The starting design was a nanobody (VHH) set against a DUF4280 domain-containing protein from Bacillales, on a site made almost entirely of loops. All structures and binding changes described here are a computational model's predictions, not experimental observations.

Target sequence, possibly one domain of the protein: MMLALLQVLAMGLFSPEYSYVVRGATLKCSQGTDPGILNLPWCHGVYSLDKPVMNVADHVPGVNIGCFGFCKAAGGDVCVPQTFSKWTDGKHDVLIDNEHALLSRSQLVCNRSGIITIEKDGQD

Starting nanobody: QVQLQESGGGLVQPGGSLRLSCAASGTTIRPYDMGWYRQAPGKERELVASIFTLGRTHYAESVEGRFTISRDNVKNTLYLQMNSLKPEDTAMYYCRDYSHDSWGQGTQVTVSS

Residues are numbered sequentially along each chain, not by an antibody scheme. In the binder's CDR1, I29 lay against target P41 and V63, while D33 hydrogen-bonded to the backbone of target C67. In CDR2, F52 nestled among target C67, G69, F70 and V78, T53 and L54 met target I37, and R56 formed a salt bridge with target D34. Binder H58 and the framework residue L47 both rested on target F70.

In CDR3, Y98 contacted target C67 and V78, S99 and H100 hydrogen-bonded to the target backbone at C67 and G62 respectively, and D101 lay against target V80. Each step was made on, and compared with, the working design, meaning the best design so far.

## Step 1: R56Y

R56Y, in CDR2, gave a much poorer predicted binder. Arginine had paired its positive charge with target D34, and with tyrosine there the nanobody could not be placed with confidence. A neutral ring cannot form that salt bridge, which was the likely cost. R56 stayed.

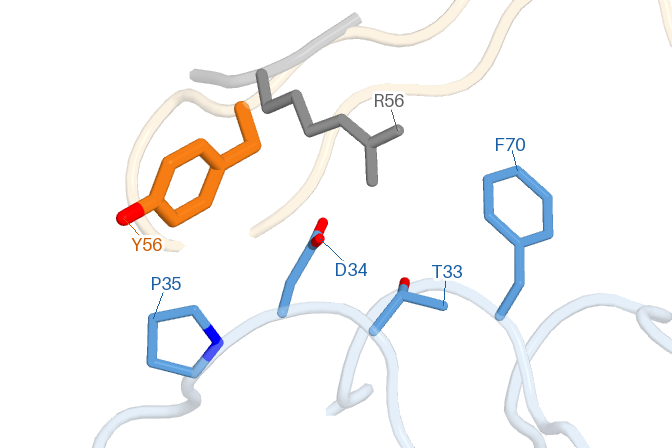
The R56Y edit near target T33, D34, P35 and F70, with the old side chain in gray, the new one in orange and target residues in blue. Dashes in these pictures mark polar contacts in a single prediction; only those that persist from model to model count as bonds in the text.

## Step 2: S99A

S99A, in CDR3, gave a better predicted binder. Serine had hydrogen-bonded to the backbone of target C67, whereas alanine only brushed target P61, G62, I65, G66 and P81. A hydroxyl must shed water to enter an interface, and its hydrogen bond does not always repay that cost, so a small nonpolar group may have suited this spot better. The working design now carried A99.

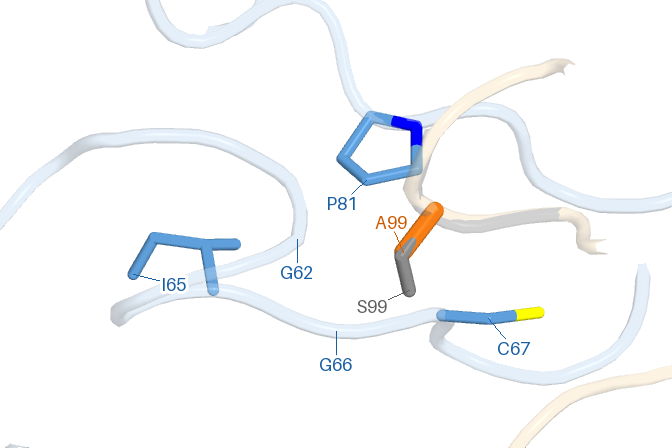
The S99A edit with target G62, I65, G66, C67 and P81.

## Step 3: D101I

With D101I in CDR3, predicted binding was far weaker. Both aspartate and isoleucine lay against target V80, so the contacts did not explain the loss. The aspartate may have helped shape its own loop, a role that a hydrophobic match to valine would not replace. D101 was retained.

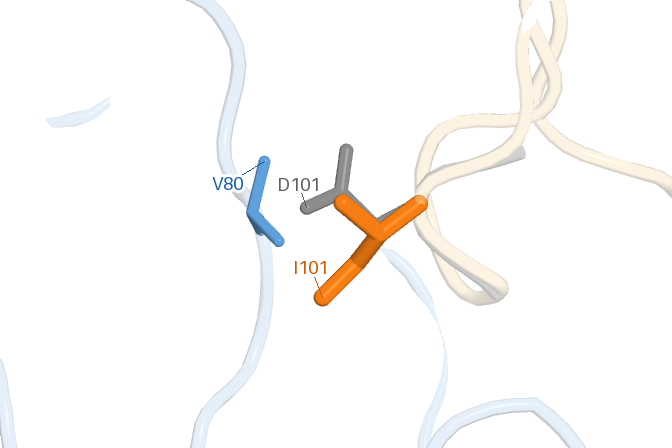
The D101I edit beside target V80.

## Step 4: F52Y

The CDR2 edit F52Y weakened predicted binding sharply. Phenylalanine had fitted among target C67, G69, F70 and V78, but the tyrosine variant had no reliable placement. Tyrosine adds only a hydroxyl, which suggests that this largely nonpolar patch lacked either room or a partner for it. The edit was dropped.

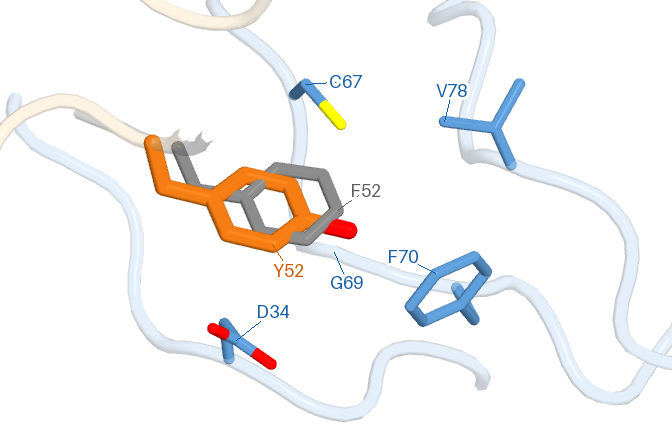
The F52Y variant laid onto the earlier design's pose, with target D34, C67, G69, F70 and V78.

## Step 5: H58L

H58L, also in CDR2, made a far poorer predicted binder. Leucine still met target F70, as histidine had, and binder A99 even gained contact with target G66. Contact alone therefore did not account for the outcome. Possibly a flat ring suited the target's phenylalanine better than a branched aliphatic group did. H58 remained.

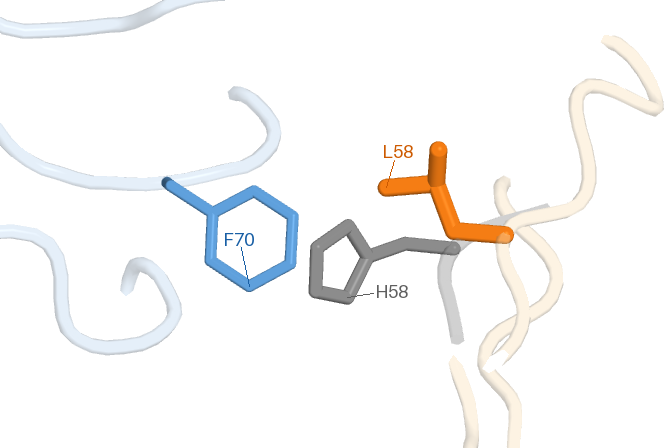
The H58L edit next to target F70.

## Step 6: R96V

After R96V, at the base of CDR3, predicted binding fell steeply. Arginine had only grazed target V78 and V80, and valine made no consistent contact. So light a touch hardly explained so large a loss, and the arginine may instead have supported nearby binder residues. The working design kept R96.

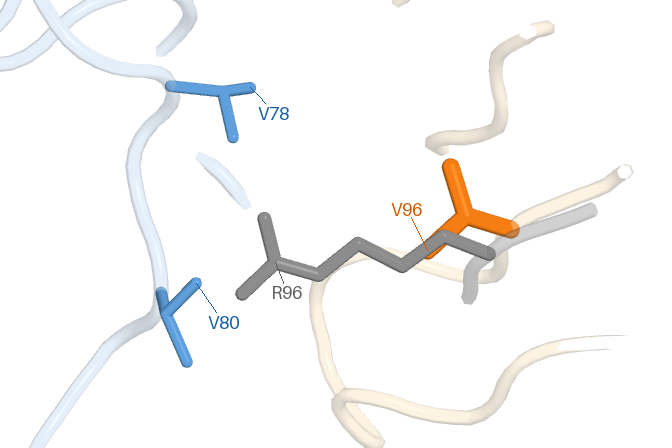
The R96V edit with target V78 and V80.

## Step 7: D33L

D33L, in CDR1, left predicted binding much weaker. Aspartate had sat against target C67 and hydrogen-bonded to its backbone, while the leucine variant yielded no trustworthy arrangement of the complex. Leucine has a similar branched shape but no polar side-chain atoms, which points to the lost hydrogen bond as a cause. D33 stayed.

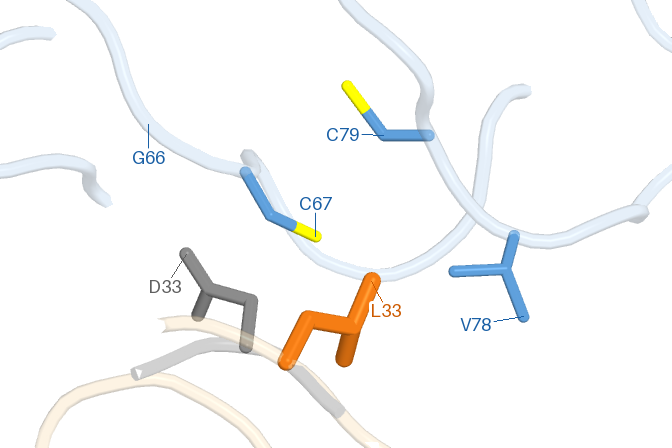
The D33L edit near target G66, C67, V78 and C79.

## Step 8: S50D

The nanobody with S50D in CDR2 was a much poorer predicted binder. Serine had made only glancing contact with target F70, and with aspartate the binding mode became uncertain. A larger, charged group was probably hard to accommodate beside that nonpolar ring. The edit was set aside.

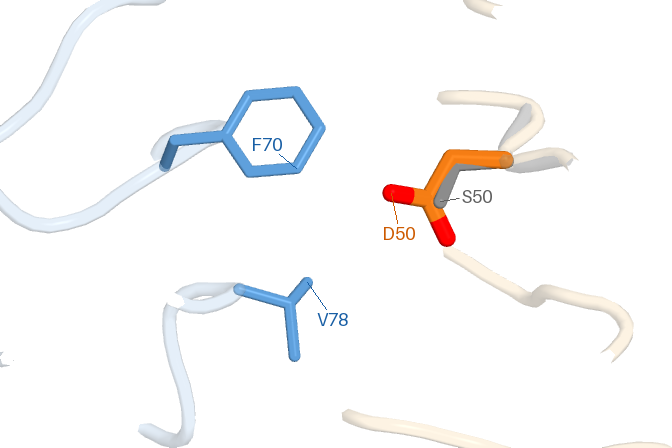
The S50D variant overlaid on the earlier design's pose, with target F70 and V78.

## Step 9: I29V

I29V, in CDR1, left predicted binding about the same. Valine lay against target P41 and V63 just as isoleucine had. Both are branched and hydrophobic, and this patch apparently had little use for isoleucine's extra carbon. With no clear gain, the working design kept I29.

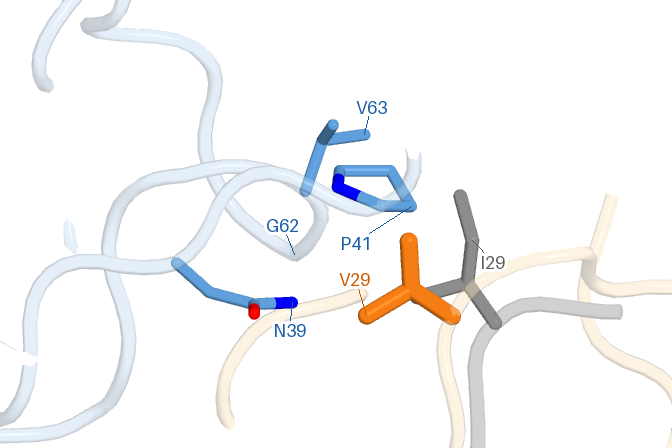
The I29V edit with target N39, P41, G62 and V63.

## Step 10: D33F

D33F, in CDR1, produced a far poorer predicted binder. Where aspartate had bonded to the backbone of target C67, phenylalanine gave no dependable placement. Its bulk may have added strain, but the simplest reading of both leucine and phenylalanine was that this stretch of backbone needed a polar partner. D33 again stayed.

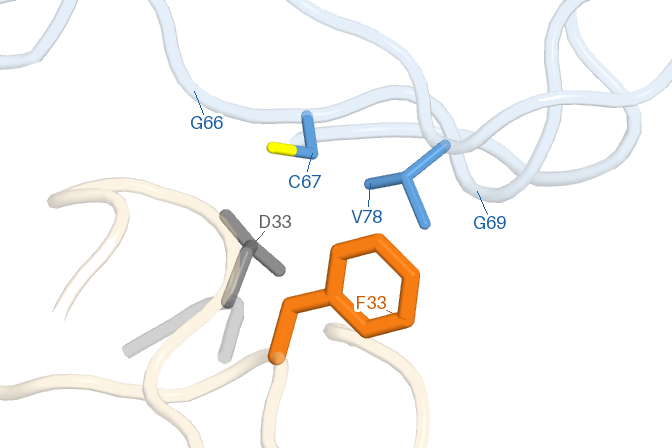
The D33F edit near target G66, C67, G69 and V78.

## Step 11: A99N

With A99N in CDR3, predicted binding was weaker. Alanine's light contacts gave way to similarly faint ones with target G62, G66 and C67, and neighbouring binder H100 lost both its hydrogen bond and its close contact with target G62. Asparagine is larger and more polar than alanine and may have nudged the loop out of position. A99 was retained.

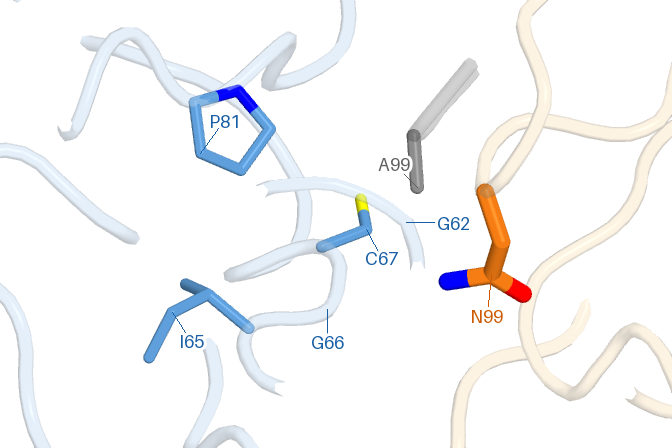
The A99N edit with target G62, I65, G66, C67 and P81.

## Step 12: H100N

The CDR3 edit H100N gave a comparable predicted binder. Histidine had hydrogen-bonded to the backbone of target G62, whereas asparagine merely skimmed target P61 and G62. Histidine's bond thus seemed to contribute little, so its loss was probably not the whole explanation in step 11. The working design kept H100.

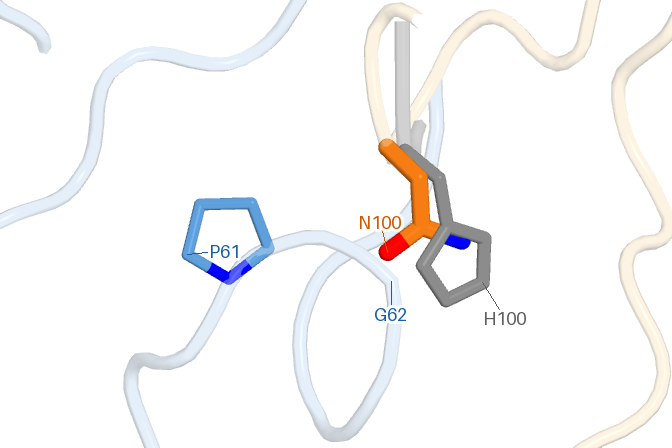
The H100N edit beside target P61 and G62.

## Step 13: F52I

F52I, in CDR2, made predicted binding far weaker. The phenylalanine ring had spanned target C67, G69, F70 and V78, and without it the nanobody's position was unresolved. Isoleucine is also hydrophobic, so the ring's shape and reach probably mattered as well. F52 remained.

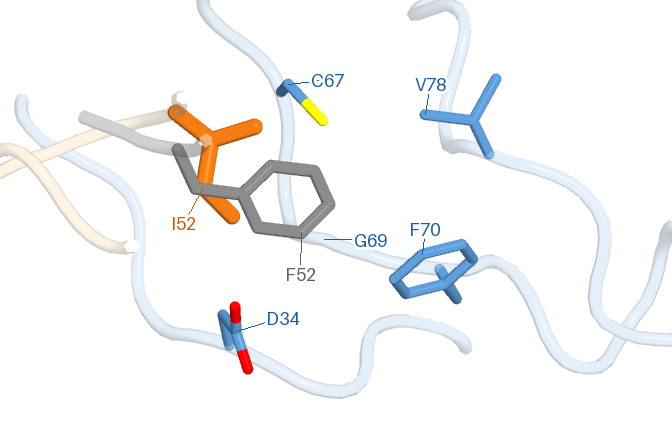
The F52I variant laid onto the earlier design's pose, with target D34, C67, G69, F70 and V78.

## Step 14: H100R

H100R, in CDR3, made predicted binding stronger. Like histidine, arginine lay against target G62 and hydrogen-bonded to its backbone, so the contacts did not reveal the source of the gain. Its long, flexible, positively charged side chain may have reached that backbone more favorably than histidine or asparagine could. R100 joined A99 in the working design.

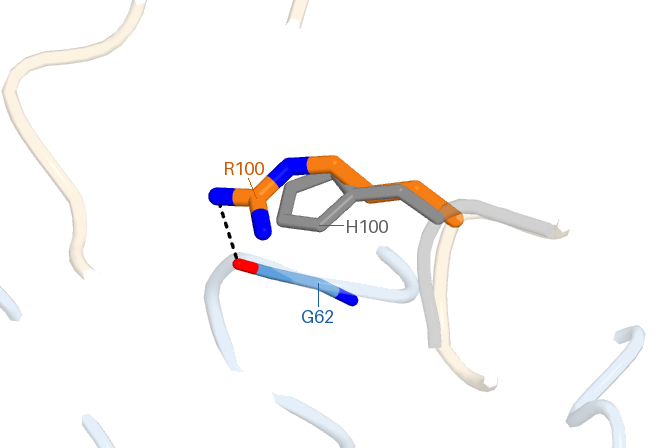
The H100R edit next to target G62.

## Step 15: H58Y

After H58Y in CDR2, predicted binding was essentially unchanged. Tyrosine rested on target F70 as histidine had. Taken with the leucine result, this suggested that the position called for an aromatic ring and that either of these would serve. H58 was kept.

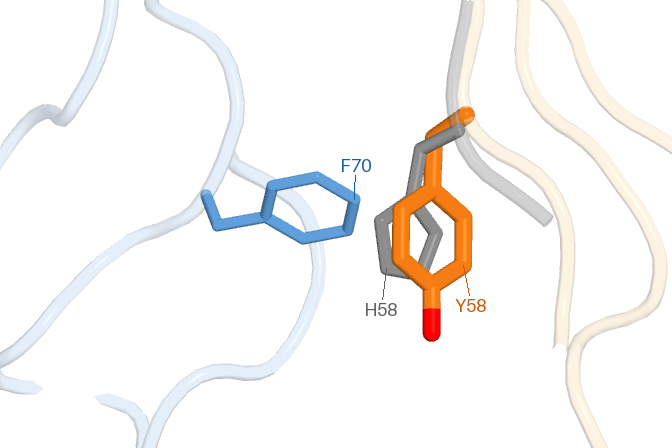
The H58Y edit beside target F70.

## Step 16: F52L

The CDR2 edit F52L gave a much poorer predicted binder. Phenylalanine's fit against target C67, G69, F70 and V78 gave way to a complex that could not be modelled reliably. Leucine and isoleucine lack the ring and tyrosine extends it, so all three outcomes were consistent with a patch closely matched to phenylalanine. F52 stayed.

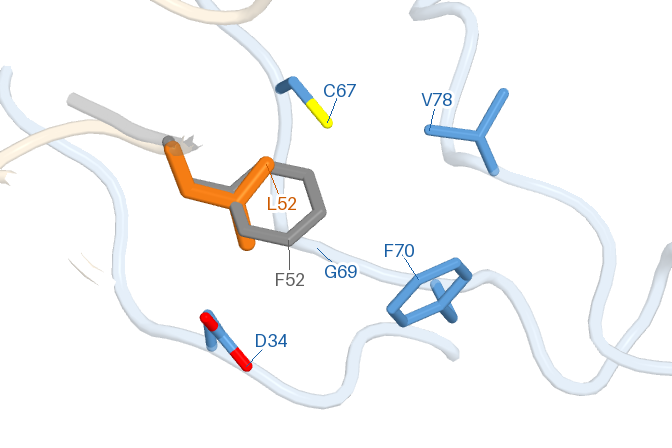
The F52L variant overlaid on the earlier design's pose, with target D34, C67, G69, F70 and V78.

## The final design and the target's preferences

The best design overall was S99A/H100R, a better predicted binder than the starting nanobody, with a confidently modelled interface.

Final nanobody: QVQLQESGGGLVQPGGSLRLSCAASGTTIRPYDMGWYRQAPGKERELVASIFTLGRTHYAESVEGRFTISRDNVKNTLYLQMNSLKPEDTAMYYCRDYARDSWGQGTQVTVSS

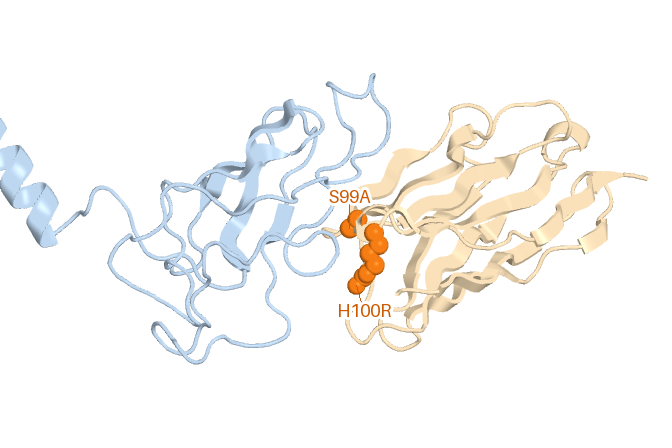
The whole final complex, with the target in pale blue, the binder in pale orange and the side chains changed by S99A/H100R as orange spheres.

The predictions favored an aromatic core around target F70: phenylalanine at binder position 52, and histidine or tyrosine at 58. Around it they favored specific polar partners, with binder D33 facing the backbone of target C67 and binder R56 facing target D34. Binder R96 and D101 also mattered, more than their contacts suggested. Of the residues tried in CDR3, a small nonpolar alanine did best at 99 and arginine at 100, while position 29 in CDR1 accepted isoleucine or valine. Binder L47, L54 and Y98 stayed in the interface but were never edited, so their preferences remained untested.

The predictions disfavored hydrophobic replacements for binder D33, R96 or D101, tyrosine in place of R56, aliphatic side chains at 52 or 58, and an added hydroxyl at 52. They also argued against enlarging the small binder residues with polar groups, whether aspartate at 50 or asparagine at 99.